The target is the dinitrogenase iron-molybdenum cofactor biosynthesis domain-containing protein from Oceanospirillales, and the sequence used here may be only one domain of it. The binder is a minibinder of 66 residues. All structures and outcomes described here were predicted by a computer model, and none has been tested at the bench.

Target sequence: MKIAVASRDGISVAGRISKCKSWIVFQSGAAGSGLVDQQQIKLVEMIVLPREQVLQYYQDDMPHPLAECDAVIGASADENLVNMIALRGINAVLTAETDPVKAVAGYLSQ

Starting binder sequence: NNHFDRRFFRDVIRLIRLLVQAYEAAEEQGNEQAEEIYQEVIRALFNGLLESGYEEIVLEILNELQ

Computed backbone of the complex, before any changes:
Amino acid sequence: MKIAVASRDGISVAGRISKCKSWIVFQSGAAGSGLVDQQQIKLVEMIVLPREQVLQYYQDDMPHPLAECDAVIGASADENLVNMIALRGINAVLTAETDPVKAVAGYLSQ
Amino acid sequence: NNHFDRRFFRDVIRLIRLLVQAYEAAEEQGNEQAEEIYQEVIRALFNGLLESGYEEIVLEILNELQ
């Protein structure tokens, strides 16, 4: 499972994800053993989207760096964006959590 | 494996705090060029650490900076 968190400063969760260029990509990996915690969160990379790939400008005629994600997390998003990416199988999740790692952990624990 | 060098961890945290503070100042002033520079430096630092095998350190840095 791959999850992207919007973050303009790389440290805190950002809102208005339709306009956000900067994202932290996490992967929920396989647990090492049955007694390992309920969540294994691997930080994969940080990305900065070119302008054409900011979600509000995204066109279906090109590959998107976030297209492989099962979920995107942010502090706020407009309803039209949420509906559009849901058609592509991407779950848009809103959180009050400011810590990107905790936001991912919270999403996975649901 | 590095036995988690405490000086390296401390110095990297200090650097990232300074970069985040610089980004926040640039954002408040509306200096888009400086914002983009600091975002790219932070991205390059984190991705460089990840490629060098320091993922646990990056996760601890993110946790510490909260």
């Amino acid at each position: 499972m791959k999850i992207a968190v919007a973050s303009r400063d790389g440290i805190s969760v950002a809102g208005r994800i339709s306009k956000c260029k900067s994202w932290i990509v996490f992967q929920s990996g396989a647990a090492g053993s049955g007694l390992v915690d309920q969540q294994q969160i691997k930080l994969v990379e940080m990305i900065v989207l070119p302008r054409e790939q900011v979600l509000q400008y995204y066109q279906d005629d090109m590959p998107h760096p976030l297209a492989e994600c099962d979920a995107v997390i942010g502090a706020s998003a407009d309803e039209n964006l949420v509906n559009m990416i849901a058609l592509r199988g991407i779950n848009a999740v809103l959180t009050a959590e400011t810590d990107p790692v905790k936001a991912v952990a919270g999403y996975l624990s649901q | 494996n590095n036995h988690f060098d405490r000086r390296f961890f401390r110095d990297v945290i200090r650097l990232i705090r300074l970069l985040v503070q610089a980004y926040e100042a640039a954002e408040e002033q509306g200096n888009e060029q400086a914002e983009e520079i600091y975002q790219e430096v932070i991205r390059a630092l984190f991705n460089g650490l990840l490629e060098s095998g320091y993922e646990e350190i990056v996760l601890e840095i993110l946790n510490e900076l909260q």

The site on the target was a patch of mixed character. One side was the strand from Ile41 to Val48, which offered greasy side chains at Leu43, Met46 and Val48, charged ones at Lys42 and Glu45, and backbone groups open to hydrogen bonding. Beside it lay the loop from Ser7 to Ser12, with Arg8 and Asp9 next to the greasy Ile11. Lys21 and Ser22 sat close by, and the stretch from Thr98 to Val101 closed the far edge.

The starting binder met this patch with three helices. Helix 1 placed Val20, Tyr23 and Glu24 near the loop. Helix 2 ran from Glu36 to Leu50, reaching Lys21, the loop and the strand. Helix 3 laid Glu55 and Leu59 against Lys42 and Leu43, and Leu62 and Leu65 against Ile11. In each round one mutation was made in the best design so far, the parent, and judged against it.

The first round tried Glu27 to Asp, on helix 1, and the mutation was predicted to be harmless, with no real change in rank. Glu27 had only grazed the target's Arg8, and the model gave no reliable contact for Asp27. Asp keeps the negative charge on a shorter side chain, which may be why little changed. The parent stayed as it was.

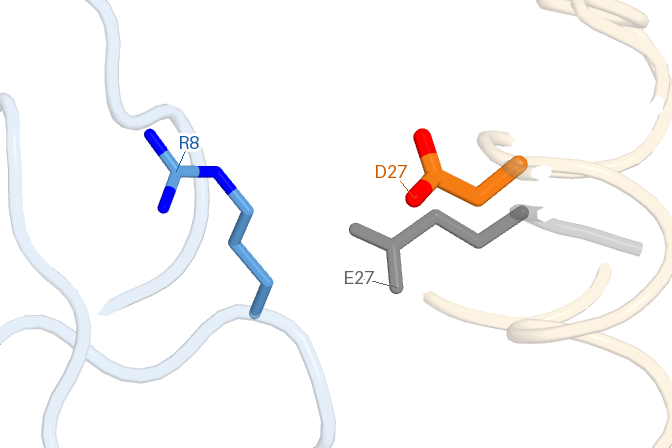
Glu27 to Asp on the binder, in gray (old) and orange (new), beside the target's Arg8 in blue. These views use one predicted model apiece and draw its polar contacts as dashes; the text goes by what most predictions agree on, which may be fewer bonds.

Next came Phe46 to Trp, in the middle of helix 2, and it ranked lower than the parent. Phe46 had rested against the target's Met46, a greasy, flexible partner for an aromatic ring. Trp46 was not placed with confidence, so there was no new contact to read. Trp is also aromatic but larger, and its extra bulk may not have fitted. The mutation was dropped.

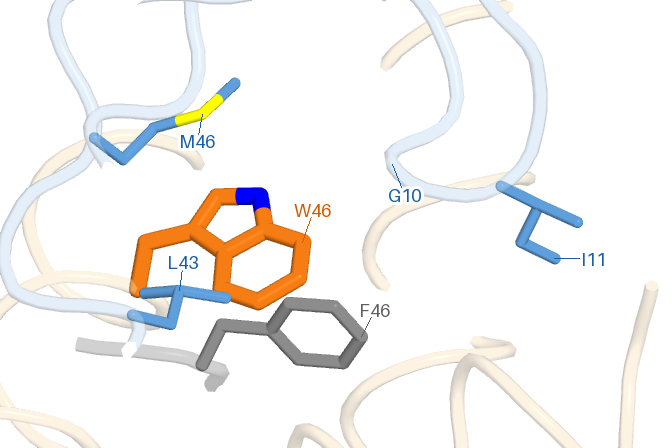
Phe46 to Trp on the binder, near the target's Gly10, Ile11, Leu43 and Met46.

Asn47 to Glu followed, one residue along helix 2, and predicted binding was weaker. In the parent, the Asn47 side chain made a hydrogen bond to the backbone of the target's Met46 and lay against Glu45. No dependable contact was seen for Glu47. The new side chain was negatively charged, and repulsion from the target's Glu45 is a likely cause. Asn47 was kept.

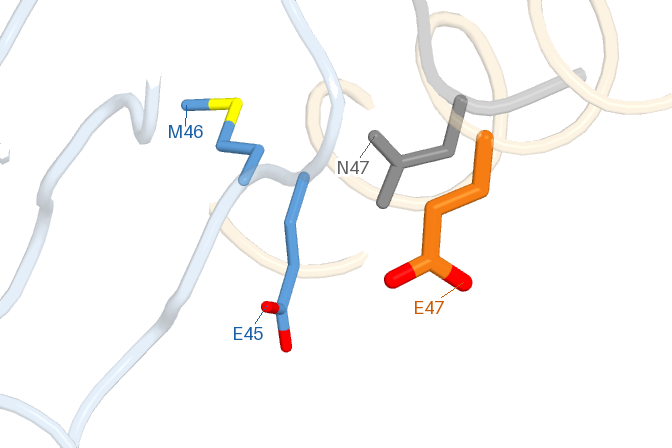
Asn47 to Glu on the binder, next to the target's Glu45 and Met46.

In the fourth round, Glu55 to Ala on helix 3 left the ranking about where it was. Glu55 had covered the target's Lys42 and hydrogen-bonded to the backbone of Leu43, while Ala55 only brushed Leu43. Elsewhere the binder's Arg17 gained contact with Ile11, and Val20 with Arg8 and Asp9, but Glu36 lost its salt bridge with Lys21 and Gln39 its hydrogen bond to Arg8. These shifts may have offset one another. The parent was unchanged.

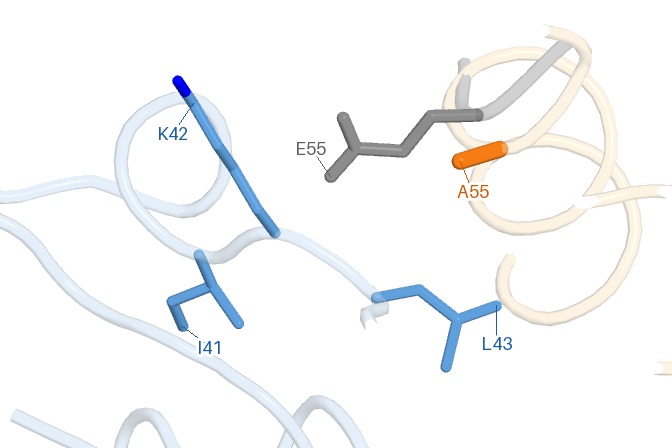
Glu55 to Ala on the binder, facing the target's Ile41, Lys42 and Leu43.

Glu40 to Lys, on helix 2, was predicted to be harmful. Glu40 had made only a light contact with the target's Val48, and Lys40 had no trustworthy position. So slight a contact does not explain the loss by itself. The mutation did reverse the charge, which may have mattered to the surroundings. Glu40 stayed.

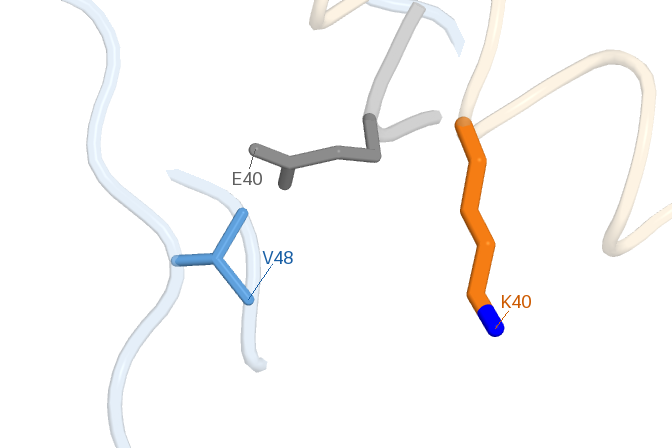
Glu40 to Lys on the binder, near the target's Val48.

The sixth round returned to helix 1 with Glu27 to Ile, and this version ranked lower. The original Glu27 only skimmed the target's Arg8, and Ile27 could not be placed reliably. Ile removes the negative charge that Asp had kept at the same position, so a greasy side chain beside a positively charged Arg may be a poor match. Glu27 was retained.

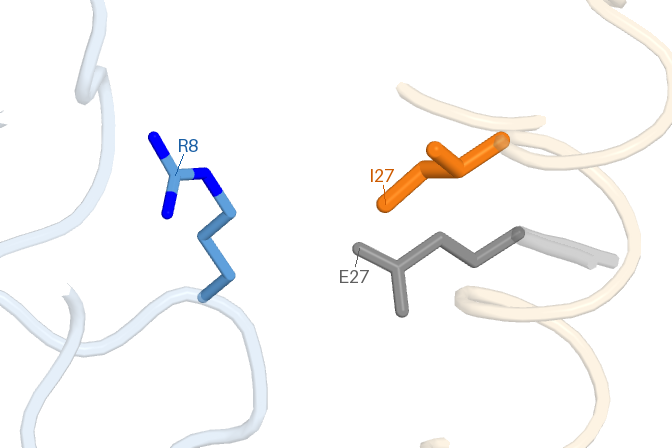
Glu27 to Ile on the binder, beside the target's Arg8.

Gln39 to Asn, on the part of helix 2 that faces the loop, gave a predicted loss. Gln39 had used its side chain to hydrogen-bond to the backbone of the target's Arg8, and also lay against that residue. The model showed no confident contact for Asn39. Asn carries the same amide group on a shorter side chain, so it may simply have fallen short. The parent kept Gln39.

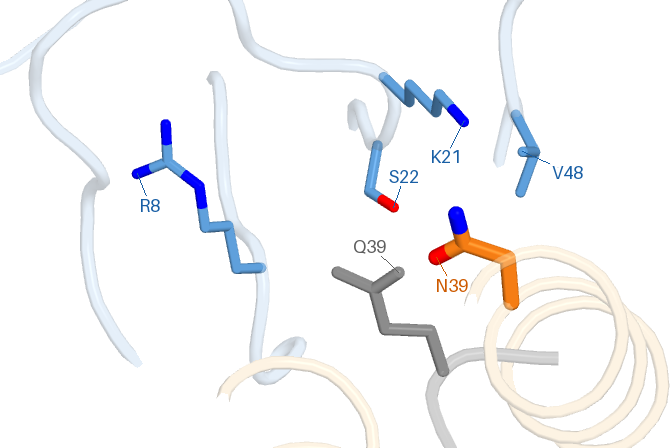
Gln39 to Asn on the binder, with the target's Arg8, Lys21, Ser22 and Val48.

Leu62 to Ile, on helix 3, ranked far higher than the parent. Leu62 had pressed against the target's Ile11, whereas Ile62 sat against Val101, and Val20 on helix 1 gained contact with Asp9. Leu and Ile are equally greasy and equal in size, differing only in where they branch, so shape may be what counted. Even so, the contacts hardly account for so large a predicted gain. Ile62 was carried forward into the new parent.

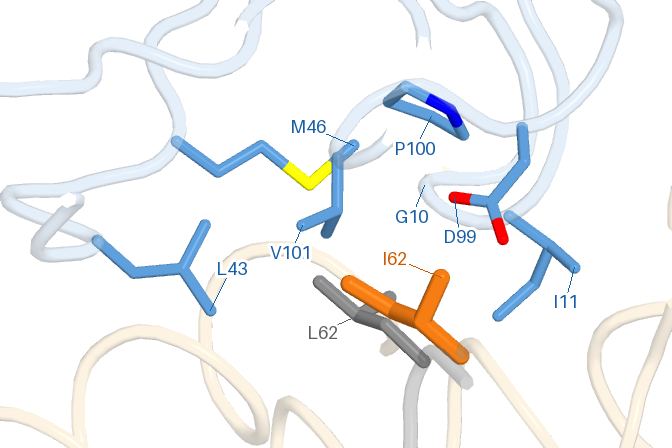
Leu62 to Ile on the binder, near the target's Gly10, Ile11, Leu43, Met46, Asp99, Pro100 and Val101.

The same position was then changed again, from Ile62 to Phe, and predicted binding was far weaker. Ile62 had touched the target's Val101, but Phe62 gave no pose that could be relied on. Phe is greasy too, so the likelier problem is its size. Ile62 remained in the parent.

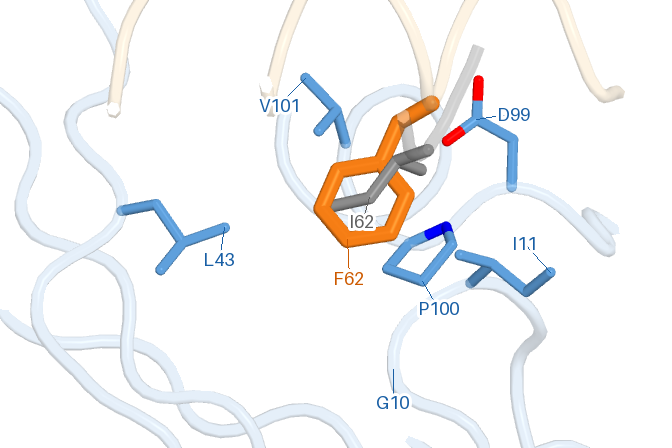
Ile62 to Phe on the binder, near the target's Gly10, Ile11, Leu43, Asp99, Pro100 and Val101.

Glu55 to Asp, on helix 3, ranked below the parent. Glu55 had lain over the target's Lys42 and hydrogen-bonded to the backbone of Leu43. Asp55 barely reached Lys42 and lost that hydrogen bond, although the binder's Tyr23 picked up a contact with Asp9. The charge was the same, so the shorter side chain is the probable weakness. Glu55 was kept.

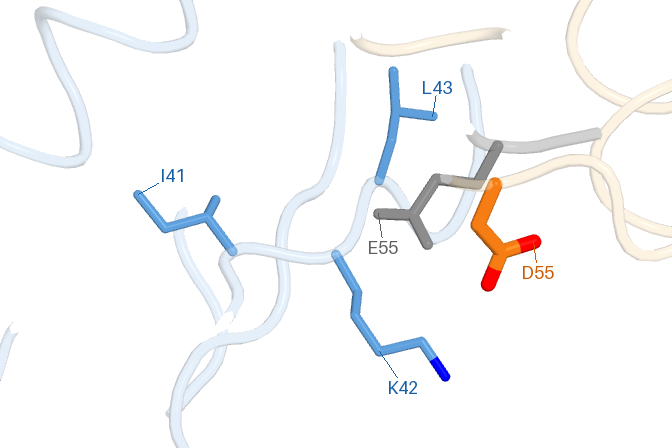
Glu55 to Asp on the binder, facing the target's Ile41, Lys42 and Leu43.

Ile42 to Arg, on helix 2, brought a large predicted gain. Ile42 had made a greasy contact with the target's Met46. Arg42 turned to the loop instead, where its side chain hydrogen-bonded to the backbone of Arg8 and Asp9 and to Ser22, and lay along Asp9 and Gly10. Phe46 lost its contact with Gly10, and Ile62 its contact with Val101. A long, positively charged side chain probably suits this polar stretch with its acidic Asp9 better than a greasy one does. Arg42 joined Ile62 in the new parent.

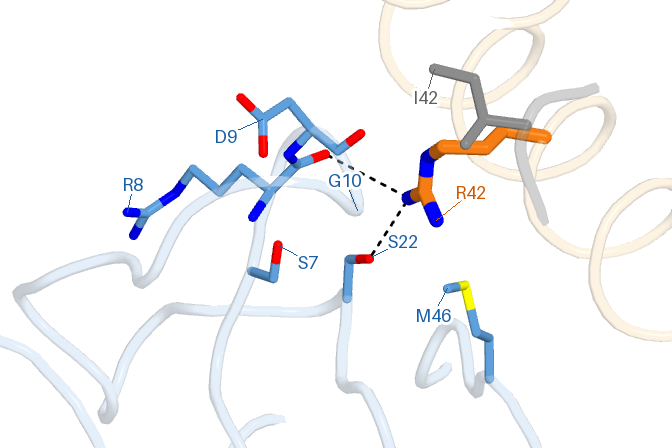
Ile42 to Arg on the binder, with the target's Ser7, Arg8, Asp9, Gly10, Ser22 and Met46.

With Arg42 in place, Gln39 to Asn was tried again, and it was predicted to be strongly harmful. The hydrogen bond from Gln39 to the backbone of Arg8 was again the contact at stake, and again Asn39 had no confident placement. The shorter reach offers the same likely explanation as before. Gln39 stayed in the parent.

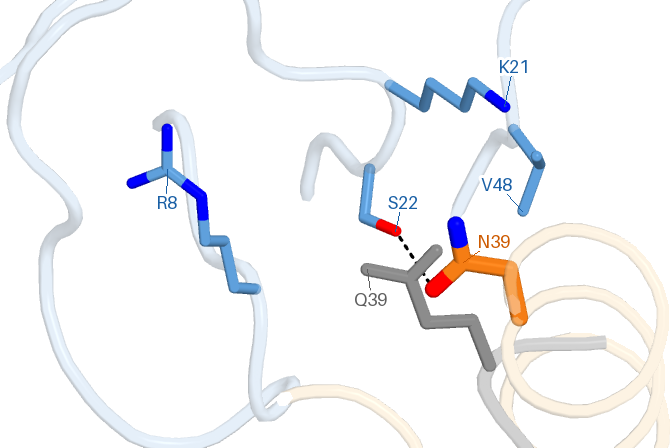
Gln39 to Asn on the binder carrying Arg42, with the target's Arg8, Lys21, Ser22 and Val48.

Tyr23 to Phe, on helix 1, made no clear difference to the ranking. Tyr23 had rested on the target's Arg8, and Phe23 rested on both Arg8 and Asp9, while Arg42 lost its hydrogen bond to the backbone of Arg8. The two side chains share an aromatic ring and differ by one hydroxyl, which suggests that the ring does most of the work. Tyr23 was left in place.

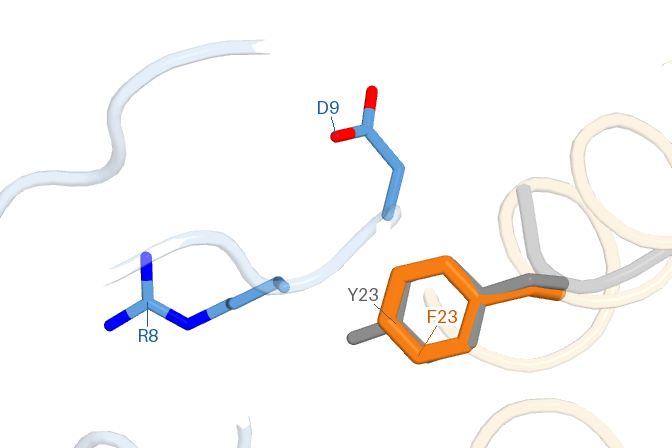
Tyr23 to Phe on the binder, against the target's Arg8 and Asp9.

Glu24 to Arg, one residue further along helix 1, was predicted to be harmless. Glu24 had sat near the target's Asp9, two negative charges side by side. Arg24 formed a salt bridge with Asp9, and Glu36 regained one with Lys21, but Phe46 lost its contact with Ile11. The better match of charge did not show up as a predicted gain, perhaps because Arg42 already served Asp9. The parent kept Glu24.

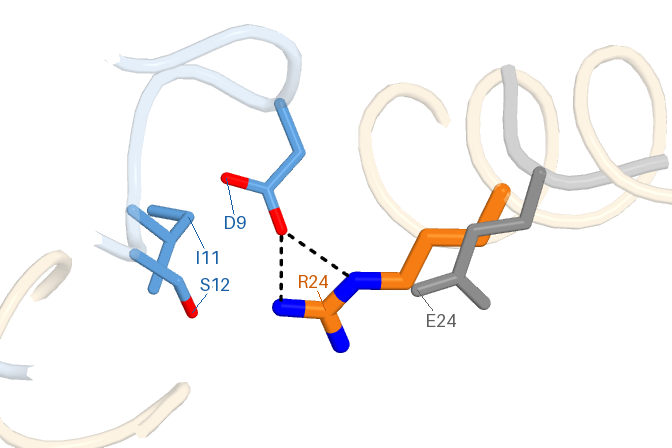
Glu24 to Arg on the binder, near the target's Asp9, Ile11 and Ser12.

Glu55 to Ala was then repeated in the newer parent, and this time it ranked lower. As before, contact with Lys42 and the hydrogen bond to the backbone of Leu43 gave way to a faint touch on Leu43. Glu27 gained a salt bridge with Arg8, but Gln39 lost its hydrogen bond there and Glu40 its contact with Val48. A small, uncharged side chain cannot replace what Glu55 did, though why the cost appeared only in this parent is unclear. Glu55 was kept.

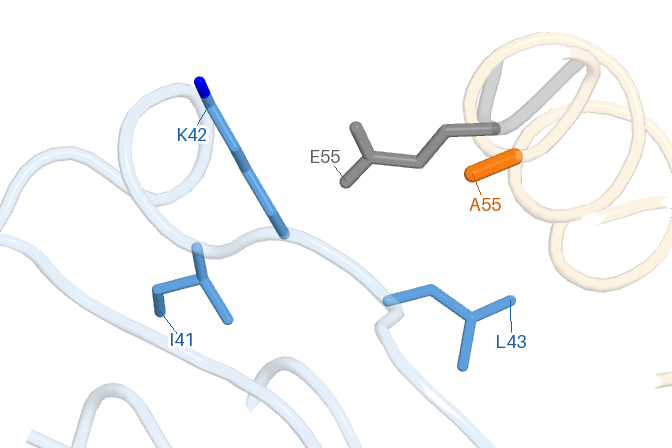
Glu55 to Ala on the binder carrying Arg42, facing the target's Ile41, Lys42 and Leu43.

Glu40 to Leu, on helix 2, caused a large predicted loss. Leu40 still lay against the target's Val48, just as Glu40 had, and Gln66 even gained a hydrogen bond to Asp99, while Phe46 lost contact with Ile11. The visible contacts therefore do not explain the size of the drop. Like Lys before it, Leu removed the negative charge, which may be the common fault. The parent was not changed.

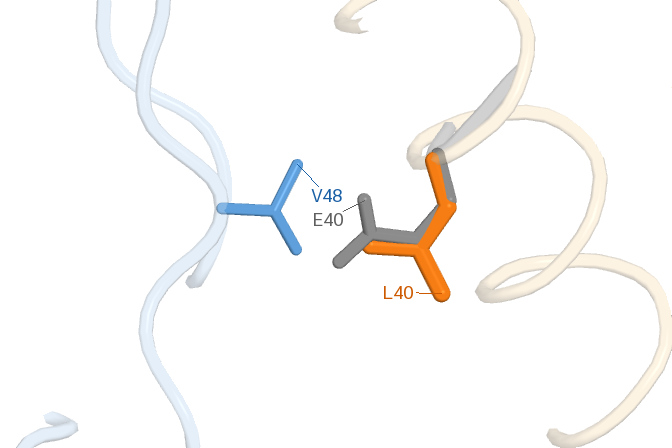
Glu40 to Leu on the binder, near the target's Val48.

The best design overall was therefore the starting binder with two mutations, Leu62 to Ile and Ile42 to Arg, and it was predicted to rank far above the start.

Final binder sequence: NNHFDRRFFRDVIRLIRLLVQAYEAAEEQGNEQAEEIYQEVRRALFNGLLESGYEEIVLEIINELQ

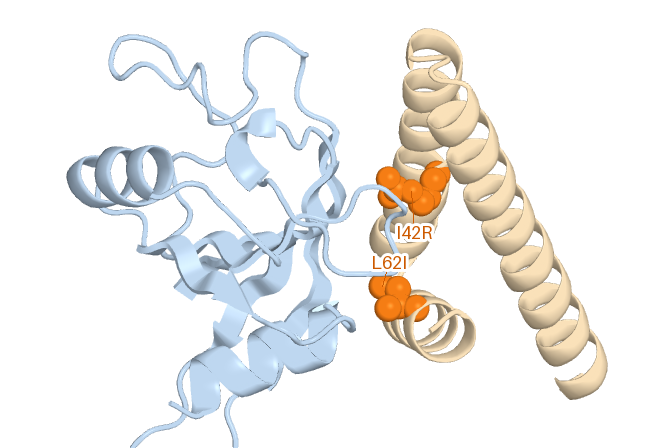
The whole final complex, with the target in pale blue, the binder in pale orange, and the side chains that differ from the start as orange spheres.

Taken together, the predictions favor a binder that treats this target as two surfaces. Towards the loop at Arg8 to Gly10, they favor long polar side chains from helix 2: Arg at position 42, and Gln at 39, where the shorter Asn did worse both times. Helix 1 adds an aromatic ring at 23, with or without the hydroxyl. Position 24 accepted either charge, and position 27 tolerated Asp but not Ile.

Along the strand, the predictions favor Phe46 over the bulkier Trp, and Asn47 over a Glu that would face the target's own Glu45. Arg43, Leu50 and Leu59 also touched the strand in the final model, but they were never varied, so their importance is untested. Glu55 is best kept: Asp was worse, and Ala was neutral once and worse once. Glu40 should stay acidic, although its contacts do not show why.

At position 62, a mid-sized branched side chain is favored. Ile did far better than Leu, and Phe far worse than Ile, but Ile62 no longer showed a clear contact once Arg42 was present, so its benefit may be indirect. The changes to avoid are shortened side chains where a hydrogen bond must reach the target's backbone, added bulk at 46 or 62, and loss of negative charge at 40.